The target is a TfoX/Sxy family protein from Betaproteobacteria.

Target sequence: MTFVHGLRVRGMFSGYGIFQEDCMFALIIADQLYFKADATTRIAFEAKGLHPFTYAARGKLVEVQYFEAPPEVFDEIDAMRLWVNKALLAAIGARKPKKASLDLTPH

Starting minibinder sequence: SLSVEEFLEIFKPEIFRFLDEYLDKNEEILGGLDKDRLKRKVEEYMKERIAEAFEDGKADEDLEVAFEITDDIEEELDKIIEERRRQ

Here is the predicted structure of the unmutated complex.
Amino acid sequence: MTFVHGLRVRGMFSGYGIFQEDCMFALIIADQLYFKADATTRIAFEAKGLHPFTYAARGKLVEVQYFEAPPEVFDEIDAMRLWVNKALLAAIGARKPKKASLDLTPH
Amino acid sequence: SLSVEEFLEIFKPEIFRFLDEYLDKNEEILGGLDKDRLKRKVEEYMKERIAEAFEDGKADEDLEVAFEITDDIEEELDKIIEERRRQ
């Protein structure tokens, strides 16, 4: 993904979050890449038989709106650009201004 | 989707571990900060952020919110580090 301006990676929660600046658009968990989806792009992932990441918590499965990357992205730069762009658009479209703020400075 | 309590139960231990490790890593500069106060502020922020996600109908973004909270903690601590280095 070297074509993504402002790319950052954060390792946490036994995985990696992938950001463009402050906007997360991809996940890596157990060596599997996942892209953020929205209601529209979800259809494209499902049409290719790709599944969302899920994890078990308190006896229930939690489905995350990040879908398995199509395997062609690893061999084809045009495929990677396409699916990263879909993920960035989904992340931007879902973005809302935060109302809460964090201030850790001492009194 | 996760409740506020469930979100805290799952993500708070790892976020607090990150905070403890970051403070230890930077103890020379960040030593003297009140860890209990920091953890209270972080926990309150976690509650606020996940409540905002519920209000927006996006409870399925809990993992994403947890990553973002971790980023915000590091950013705030880096501001303190940067300010103290100027002095």

All structures here are predicted, and every effect on binding is computed from them rather than measured.

## Variant 1: Resizing two acids

The binder takes E to D at position 14, in helix 1, and D to E at position 71, in helix 3. E14 lies against target F13, while D71 forms salt bridges with target R8 and R10 and touches F19.

The variant ranks higher than the start and becomes the current lead. Both new residues keep the same partners, and binder F18 picks up target R10. The longer acid may reach the arginines more comfortably, but either mutation could be responsible.

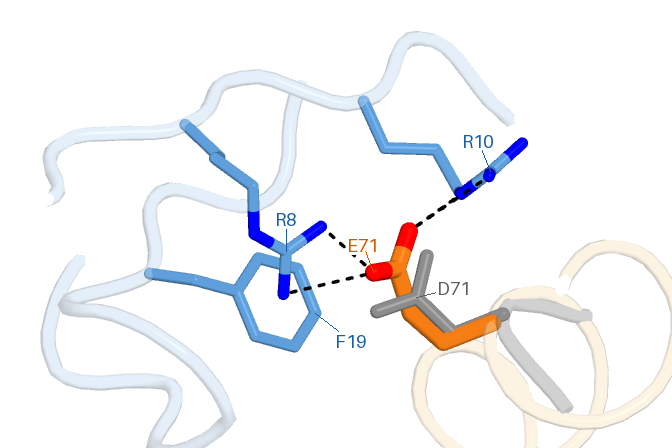
D to E at position 71, with the old side chain in gray, the new one in orange, and target R8, R10 and F19 in blue. Only one of the repeated predictions is pictured each time, with dashes for its possible hydrogen bonds; the text goes by what most predictions agree on, which may be fewer bonds.

## Variant 2: Isoleucine in helix 3

The only mutation is D to I at position 62, where the aspartate just grazes target Y55.

Predicted affinity rises, so I62 joins the current lead. It has no persistent target contact, but binder L2 now meets target R58 and K60, and binder F7 meets target V62. The benefit is probably indirect, perhaps a small shift in how helix 1 sits.

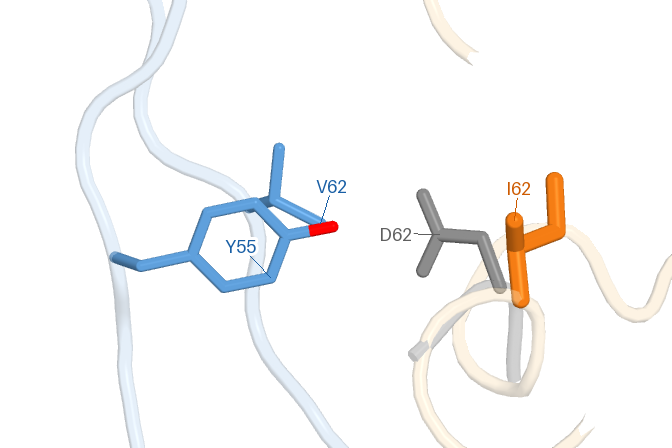
D to I at position 62, with target Y55 and V62.

## Variant 3: Positions 56 and 63

D to Y at position 56, in helix 2, comes with L to M at position 63, in helix 3. D56 pairs with target K96, and L63 nestles among target F13, L27, F53 and V64.

The combination is computed to be strongly unfavorable and is dropped. Y56 loses the salt bridge, though it hydrogen-bonds to the backbone of target P97. M63 trades target L27 and V64 for Y55. Lost charge pairing and a poorer hydrophobic fit could both contribute.

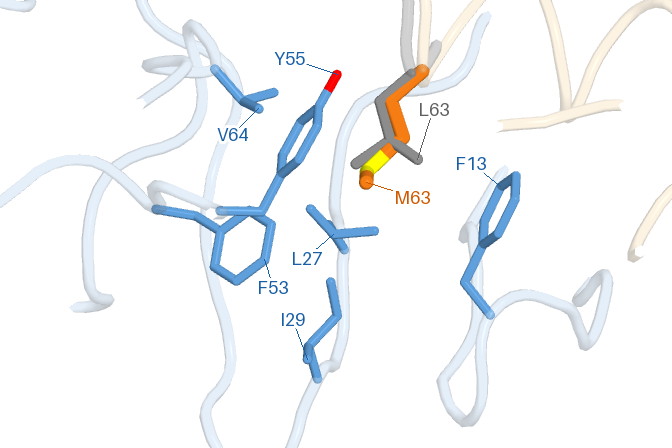
L to M at position 63, among target F13, L27, F53, Y55 and V64.

## Variant 4: Facing the target's tail

Here the mutations are Y to N at position 45, R to E at position 49 and E to R at position 76. Along the target's C-terminal loop, binder Y45 covers A100 through L102, binder R49 touches K98, and binder E76 touches L102 and L104.

This ranks far lower, leaving the current lead in place. N45 retains only target L102, R76 only target L104, and E49 has no steady partner. The charge reversals look complementary to target K98 and D103, yet no salt bridge forms, so lost packing probably dominates.

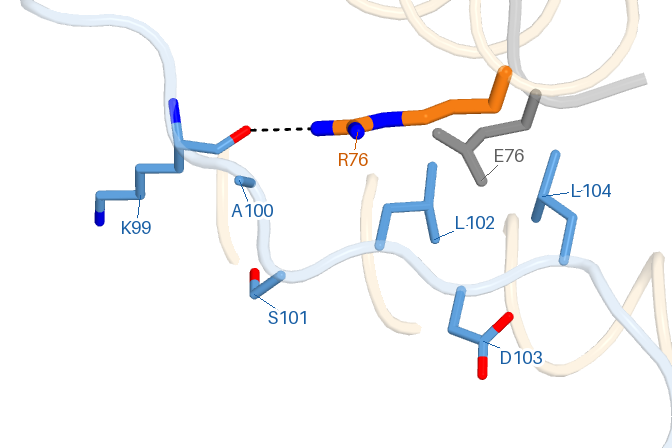
E to R at position 76, beside target L102, D103 and L104.

## Variant 5: Positions 37, 56 and 73

This variant combines R to L at position 37, D to Q at position 56 and I to F at position 73. R37 hydrogen-bonds to the target backbone at L104 and T105, D56 pairs with target K96, and I73 brushes target L102 and L104.

Predicted affinity falls sharply, and none is kept. L37 disengages, Q56 loses the salt bridge, and F73 still makes only glancing contact. Lost polar interactions or the extra bulk at 73 may be responsible.

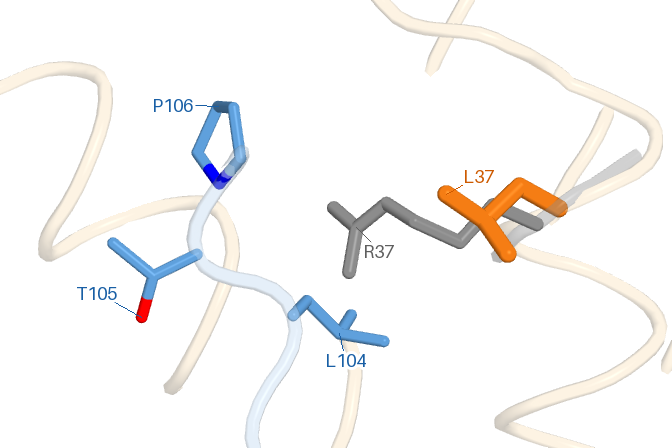
R to L at position 37, with target L104, T105 and P106.

## Variant 6: A basic loop residue

K to R at position 58 alters the loop between helices 2 and 3, where the lysine sits near the like charge of target K96.

The ranking is essentially unchanged, and the current lead stays. The arginine touches target K96 but preserves the charge mismatch, which may be why little changes.

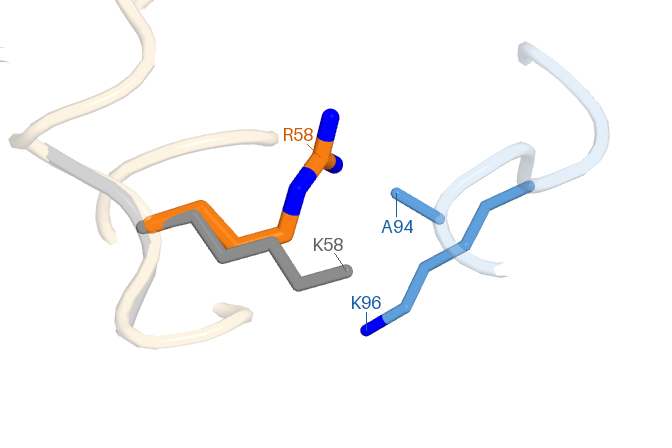
K to R at position 58, near target A94 and K96.

## Variant 7: Positions 45 and 76

Y to E at position 45 is paired with E to I at position 76. The tyrosine spans target A100 through L102, and the glutamate touches target L102 and L104, close to acidic D103.

Together they are expected to reduce affinity greatly and are discarded. I76 keeps the leucine contacts without the charge conflict, but E45 reaches only target L102, and binder E48 and R49 lose contacts with the tail. As in variant 4, removal of the aromatic ring is a plausible cause, though position 76 changes both times too.

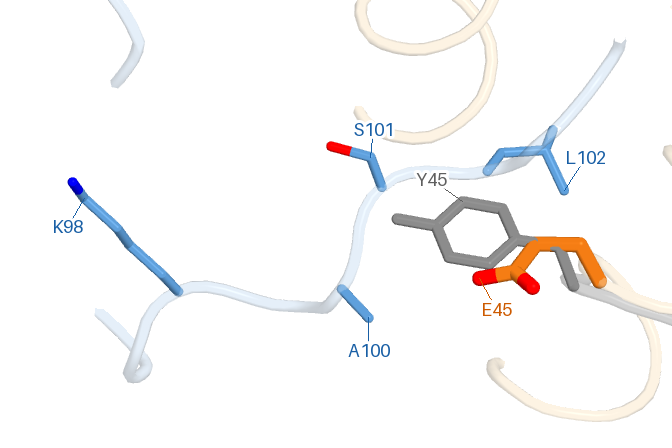
Y to E at position 45, alongside target K98, A100, S101 and L102.

## Variant 8: The acids of helix 3

The mutations are E to D at position 71, E to L at position 74 and E to I at position 76. E71 pairs with target R8 and R10, E74 with target R10, and E76 rests on target L102 and L104.

The set ranks far below the current lead and is left behind. D71 keeps its salt bridges but sits near acidic target D22, L74 merely touches target R10, and I76 keeps its packing. Weaker charge compensation around that arginine is one reasonable explanation.

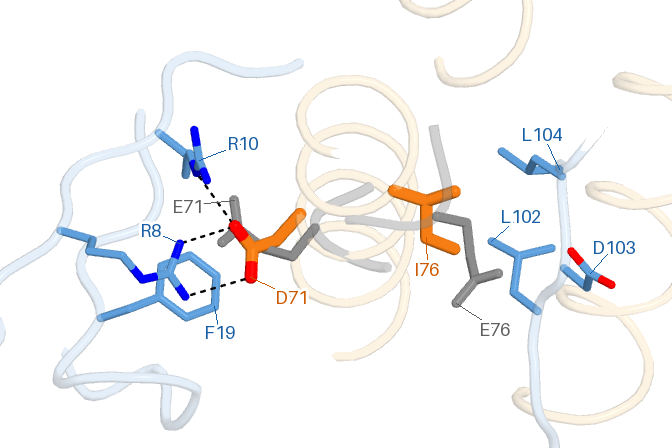
E to D at position 71 and E to I at position 76, with target R8, R10, F19, L102 and L104.

## Variant 9: Positions 10, 60 and 64

Next come I to Y at position 10, D to N at position 60 and E to L at position 64. I10 touches target A57, and D60 hydrogen-bonds to target Q65. E64 contacts target M24 and Y66 and pairs with K36.

The result is computed to be favorable, and all three enter the current lead. Y10 spans target Y55 and A57, and binder F11 also reaches that tyrosine. N60 still touches target Q65 without the hydrogen bond, while L64 keeps only target M24. Added aromatic packing may outweigh the polar losses, although no mutation is isolated.

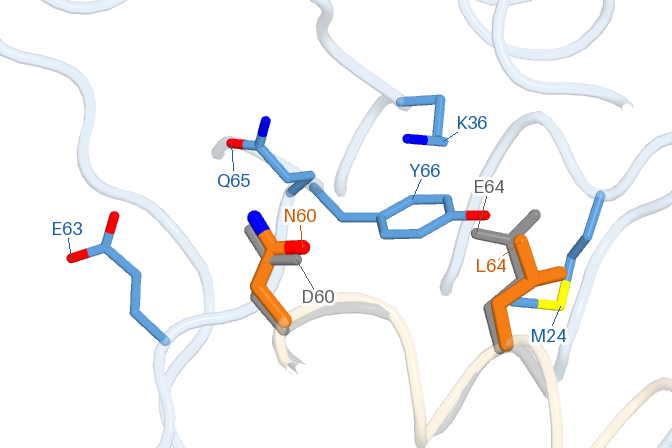
D to N at position 60 and E to L at position 64, with target M24, K36, Q65 and Y66.

## Variant 10: Positions 37, 70 and 71

R to Y at position 37 accompanies T to V at position 70 and E to D at position 71. R37 bonds to the target's tail backbone, T70 touches target R10 and M12, and E71 pairs with target R8 and R10.

Predicted affinity holds about level, so the current lead is retained. Y37 only skims the tail, V70 adds target F13, and D71 keeps its salt bridges while losing target F19. The changes may each be mild or may offset one another.

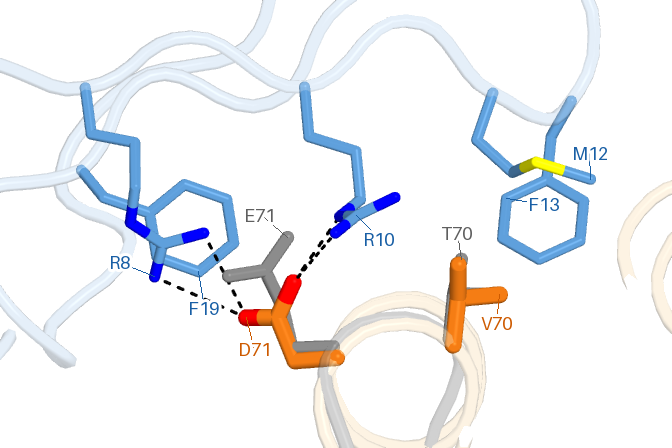
E to D at position 71 and T to V at position 70, with target R8, R10, M12, F13 and F19.

## Variant 11: An amide in helix 2

E to N at position 55 replaces a glutamate in marginal contact with target K99.

The mutation is computed to be roughly neutral and is not adopted. N55 has no lasting target contact, suggesting that this position contributes little.

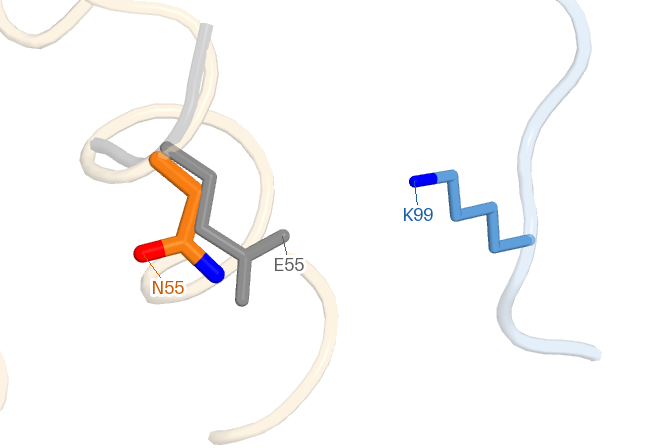
E to N at position 55, near target K99.

## Variant 12: Positions 49, 52 and 63

This variant carries R to K at position 49, E to L at position 52 and L to Y at position 63. R49 touches target K98 and A100, E52 hydrogen-bonds to the target backbone at K99 and A100, and L63 occupies the hydrophobic patch beside target F13.

It ranks much lower and is set aside. K49 and L52 both disengage, and Y63 exchanges target F13 for Y55. A leucine side chain cannot accept hydrogen bonds, so a looser hold on the tail is a likely contributor.

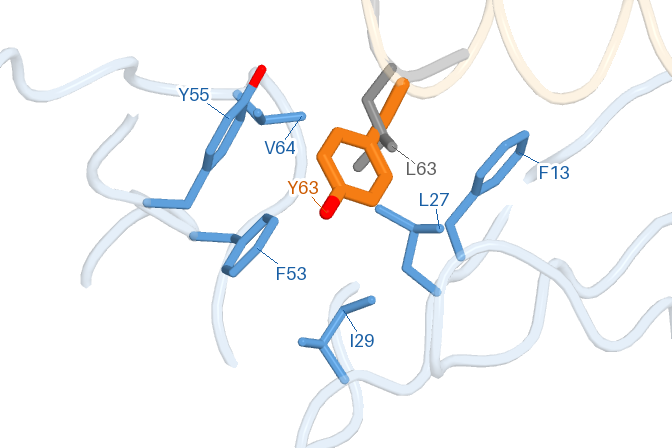
L to Y at position 63, among target F13, L27, F53, Y55 and V64.

## Variant 13: Positions 2, 61 and 76

The binder receives L to T at position 2, E to Y at position 61 and E to I at position 76. L2 touches target A57 and K60, E61 pairs with target K36, and E76 lies against target L102 and L104.

Predicted affinity falls steeply, and the current lead stands. T2 and Y61 lose their partners, and binder S1 and E6 release target K60, which could explain the drop. I76 keeps its packing, but every variant containing it fares badly, so it remains a suspect.

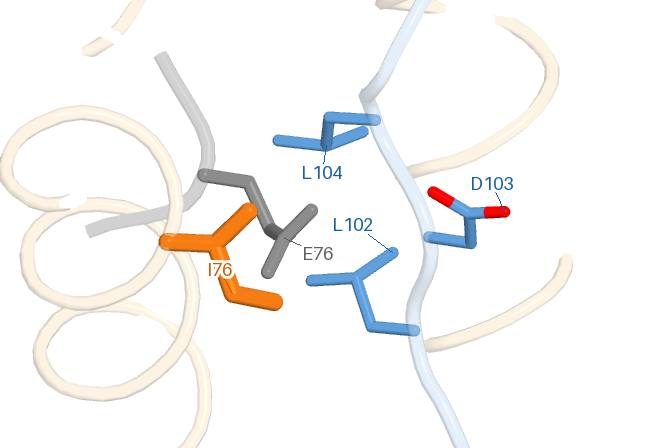
E to I at position 76, beside target L102, D103 and L104.

## Variant 14: Aspartate at position 67

F to D at position 67 replaces a helix 3 ring surrounded by target R10, M12, F13, Y16, G17, M24 and L27.

This single mutation is expected to reduce affinity substantially and is rejected. D67 makes backbone-mediated hydrogen bonds with target R10 and F13 but loses Y16, G17, M24 and L27. It probably leaves a largely hydrophobic pocket underfilled while placing a charge where water has little access.

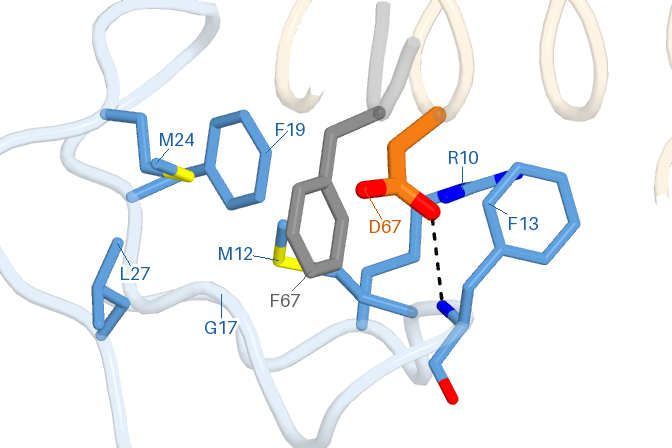
F to D at position 67, with target R10, M12, F13, G17, M24 and L27.

## Variant 15: Positions 6 and 38

E to P at position 6 is combined with L to S at position 38. E6 forms salt bridges with target R58 and K60, and L38 leans on target L104.

The pair ranks lower and is not kept. P6 touches target R58 without any charge pairing, and S38 scarcely reaches target L104. Either loss could matter, and proline might also disturb helix 1.

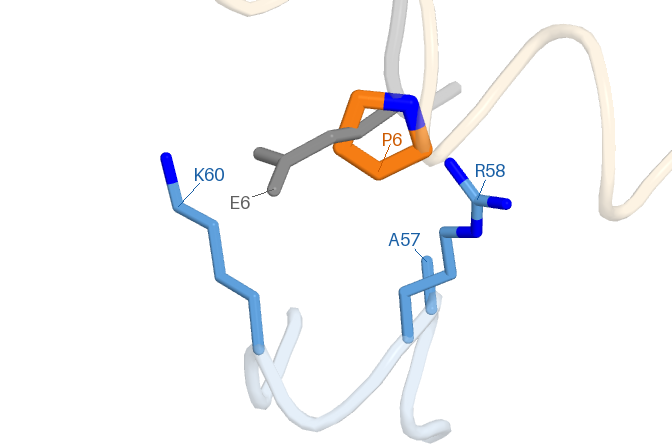
E to P at position 6, near target A57, R58 and K60.

## Variant 16: Isoleucine in helix 2

R to I at position 37 replaces the arginine that hydrogen-bonds to the target backbone at L104 and T105.

Predicted affinity hardly moves, and the current lead keeps its arginine. I37 makes no steady contact, but binder K41 now bonds to the target backbone at D103 and T105, possibly compensating. This suggests that losing R37 is not the main problem in variant 5.

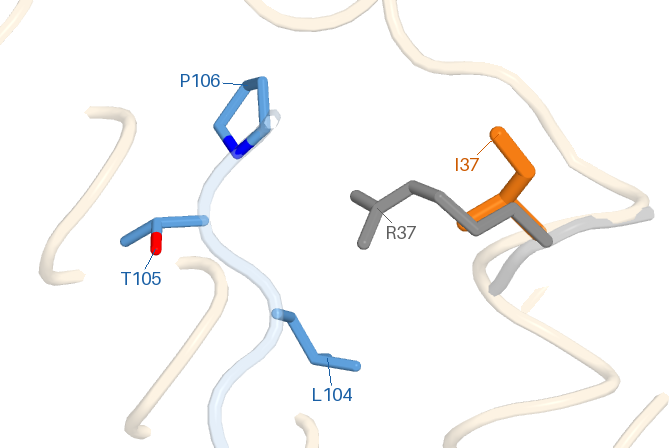
R to I at position 37, with target L104, T105 and P106.

## Variant 17: Amides at positions 49 and 71

R to N at position 49 comes with E to Q at position 71. R49 contacts target K98 and A100, while E71 pairs with target R8 and R10 and touches F19.

The change is computed to be highly unfavorable and goes no further. Q71 gives up its salt bridges for a hydrogen bond to target D22. N49 retains only target K98, and binder E52 loses its bonds to the tail backbone. Since aspartate and glutamate both maintain the bridges from 71, charge likely matters there, though the loosened tail may share the blame.

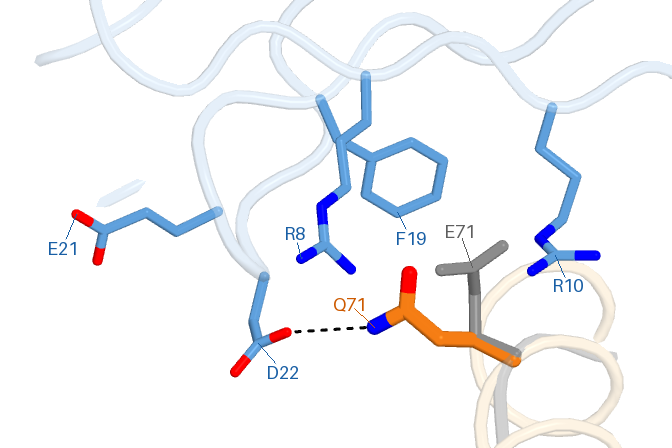
E to Q at position 71, with target R8, R10, F19 and D22.

## Variant 18: Positions 10, 45 and 49

The mutations are Y to R at position 10, Y to H at position 45 and R to W at position 49. Y10 contacts target Y55 and A57, Y45 covers target A100 through L102, and R49 touches target K98 and A100.

The variant ranks far lower, so the current lead is unchanged. The new arginine only grazes target F13, H45 keeps just target L102, and W49 just target K98. Reduced packing at separate parts of the interface probably explains the loss.

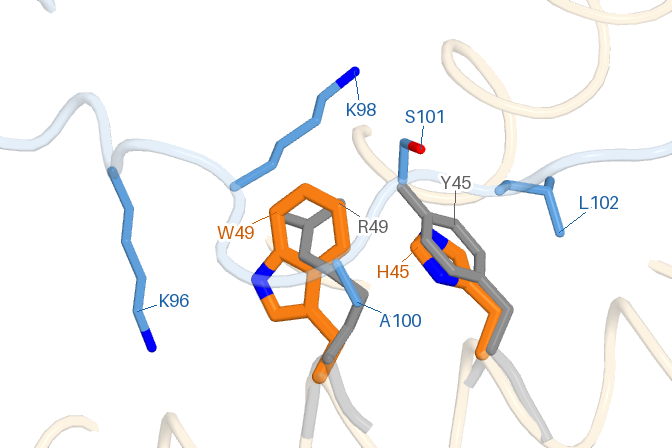
Y to H at position 45 and R to W at position 49, with target K98, A100, S101 and L102.

## What the target wants from a binder

The best design is variant 9, which adds its Y10, N60 and L64 to the D14, E71 and I62 carried forward earlier. It ranks far higher than the start, and its interface is predicted with confidence.

Final sequence: SLSVEEFLEYFKPDIFRFLDEYLDKNEEILGGLDKDRLKRKVEEYMKERIAEAFEDGKANEILLVAFEITEDIEEELDKIIEERRRQ

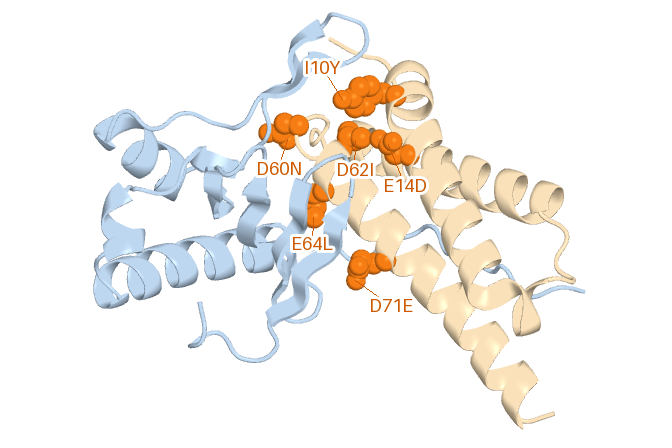
The final complex, with the target in pale blue, the binder in pale orange and side chains that differ from the start as orange spheres.

The predictions most clearly favor a large hydrophobic ring at binder position 67, filling the pocket around target M12, F13 and L27. They also favor isoleucine over aspartate at 62, apparently for indirect reasons.

The other preferences come from combined mutations and are less certain. Near the pocket, the predictions favor leucine at binder position 63 and acids at 71 and 74 facing the target's arginines. Along the target's Y55 to K60 stretch, they favor leucine at binder position 2, an acid at 6 and tyrosine at 10. The target's tail appears best held by binder Y45 and L38 for packing, E52 for backbone hydrogen bonds, and D56 opposite target K96. Binder positions 37, 55 and 58 tolerate the single substitutions tried.

The changes to avoid, by these predictions, are putting an acid in the hydrophobic pocket, neutralizing the acids facing target R8 and R10, and giving up packing along the tail for charges that only look complementary.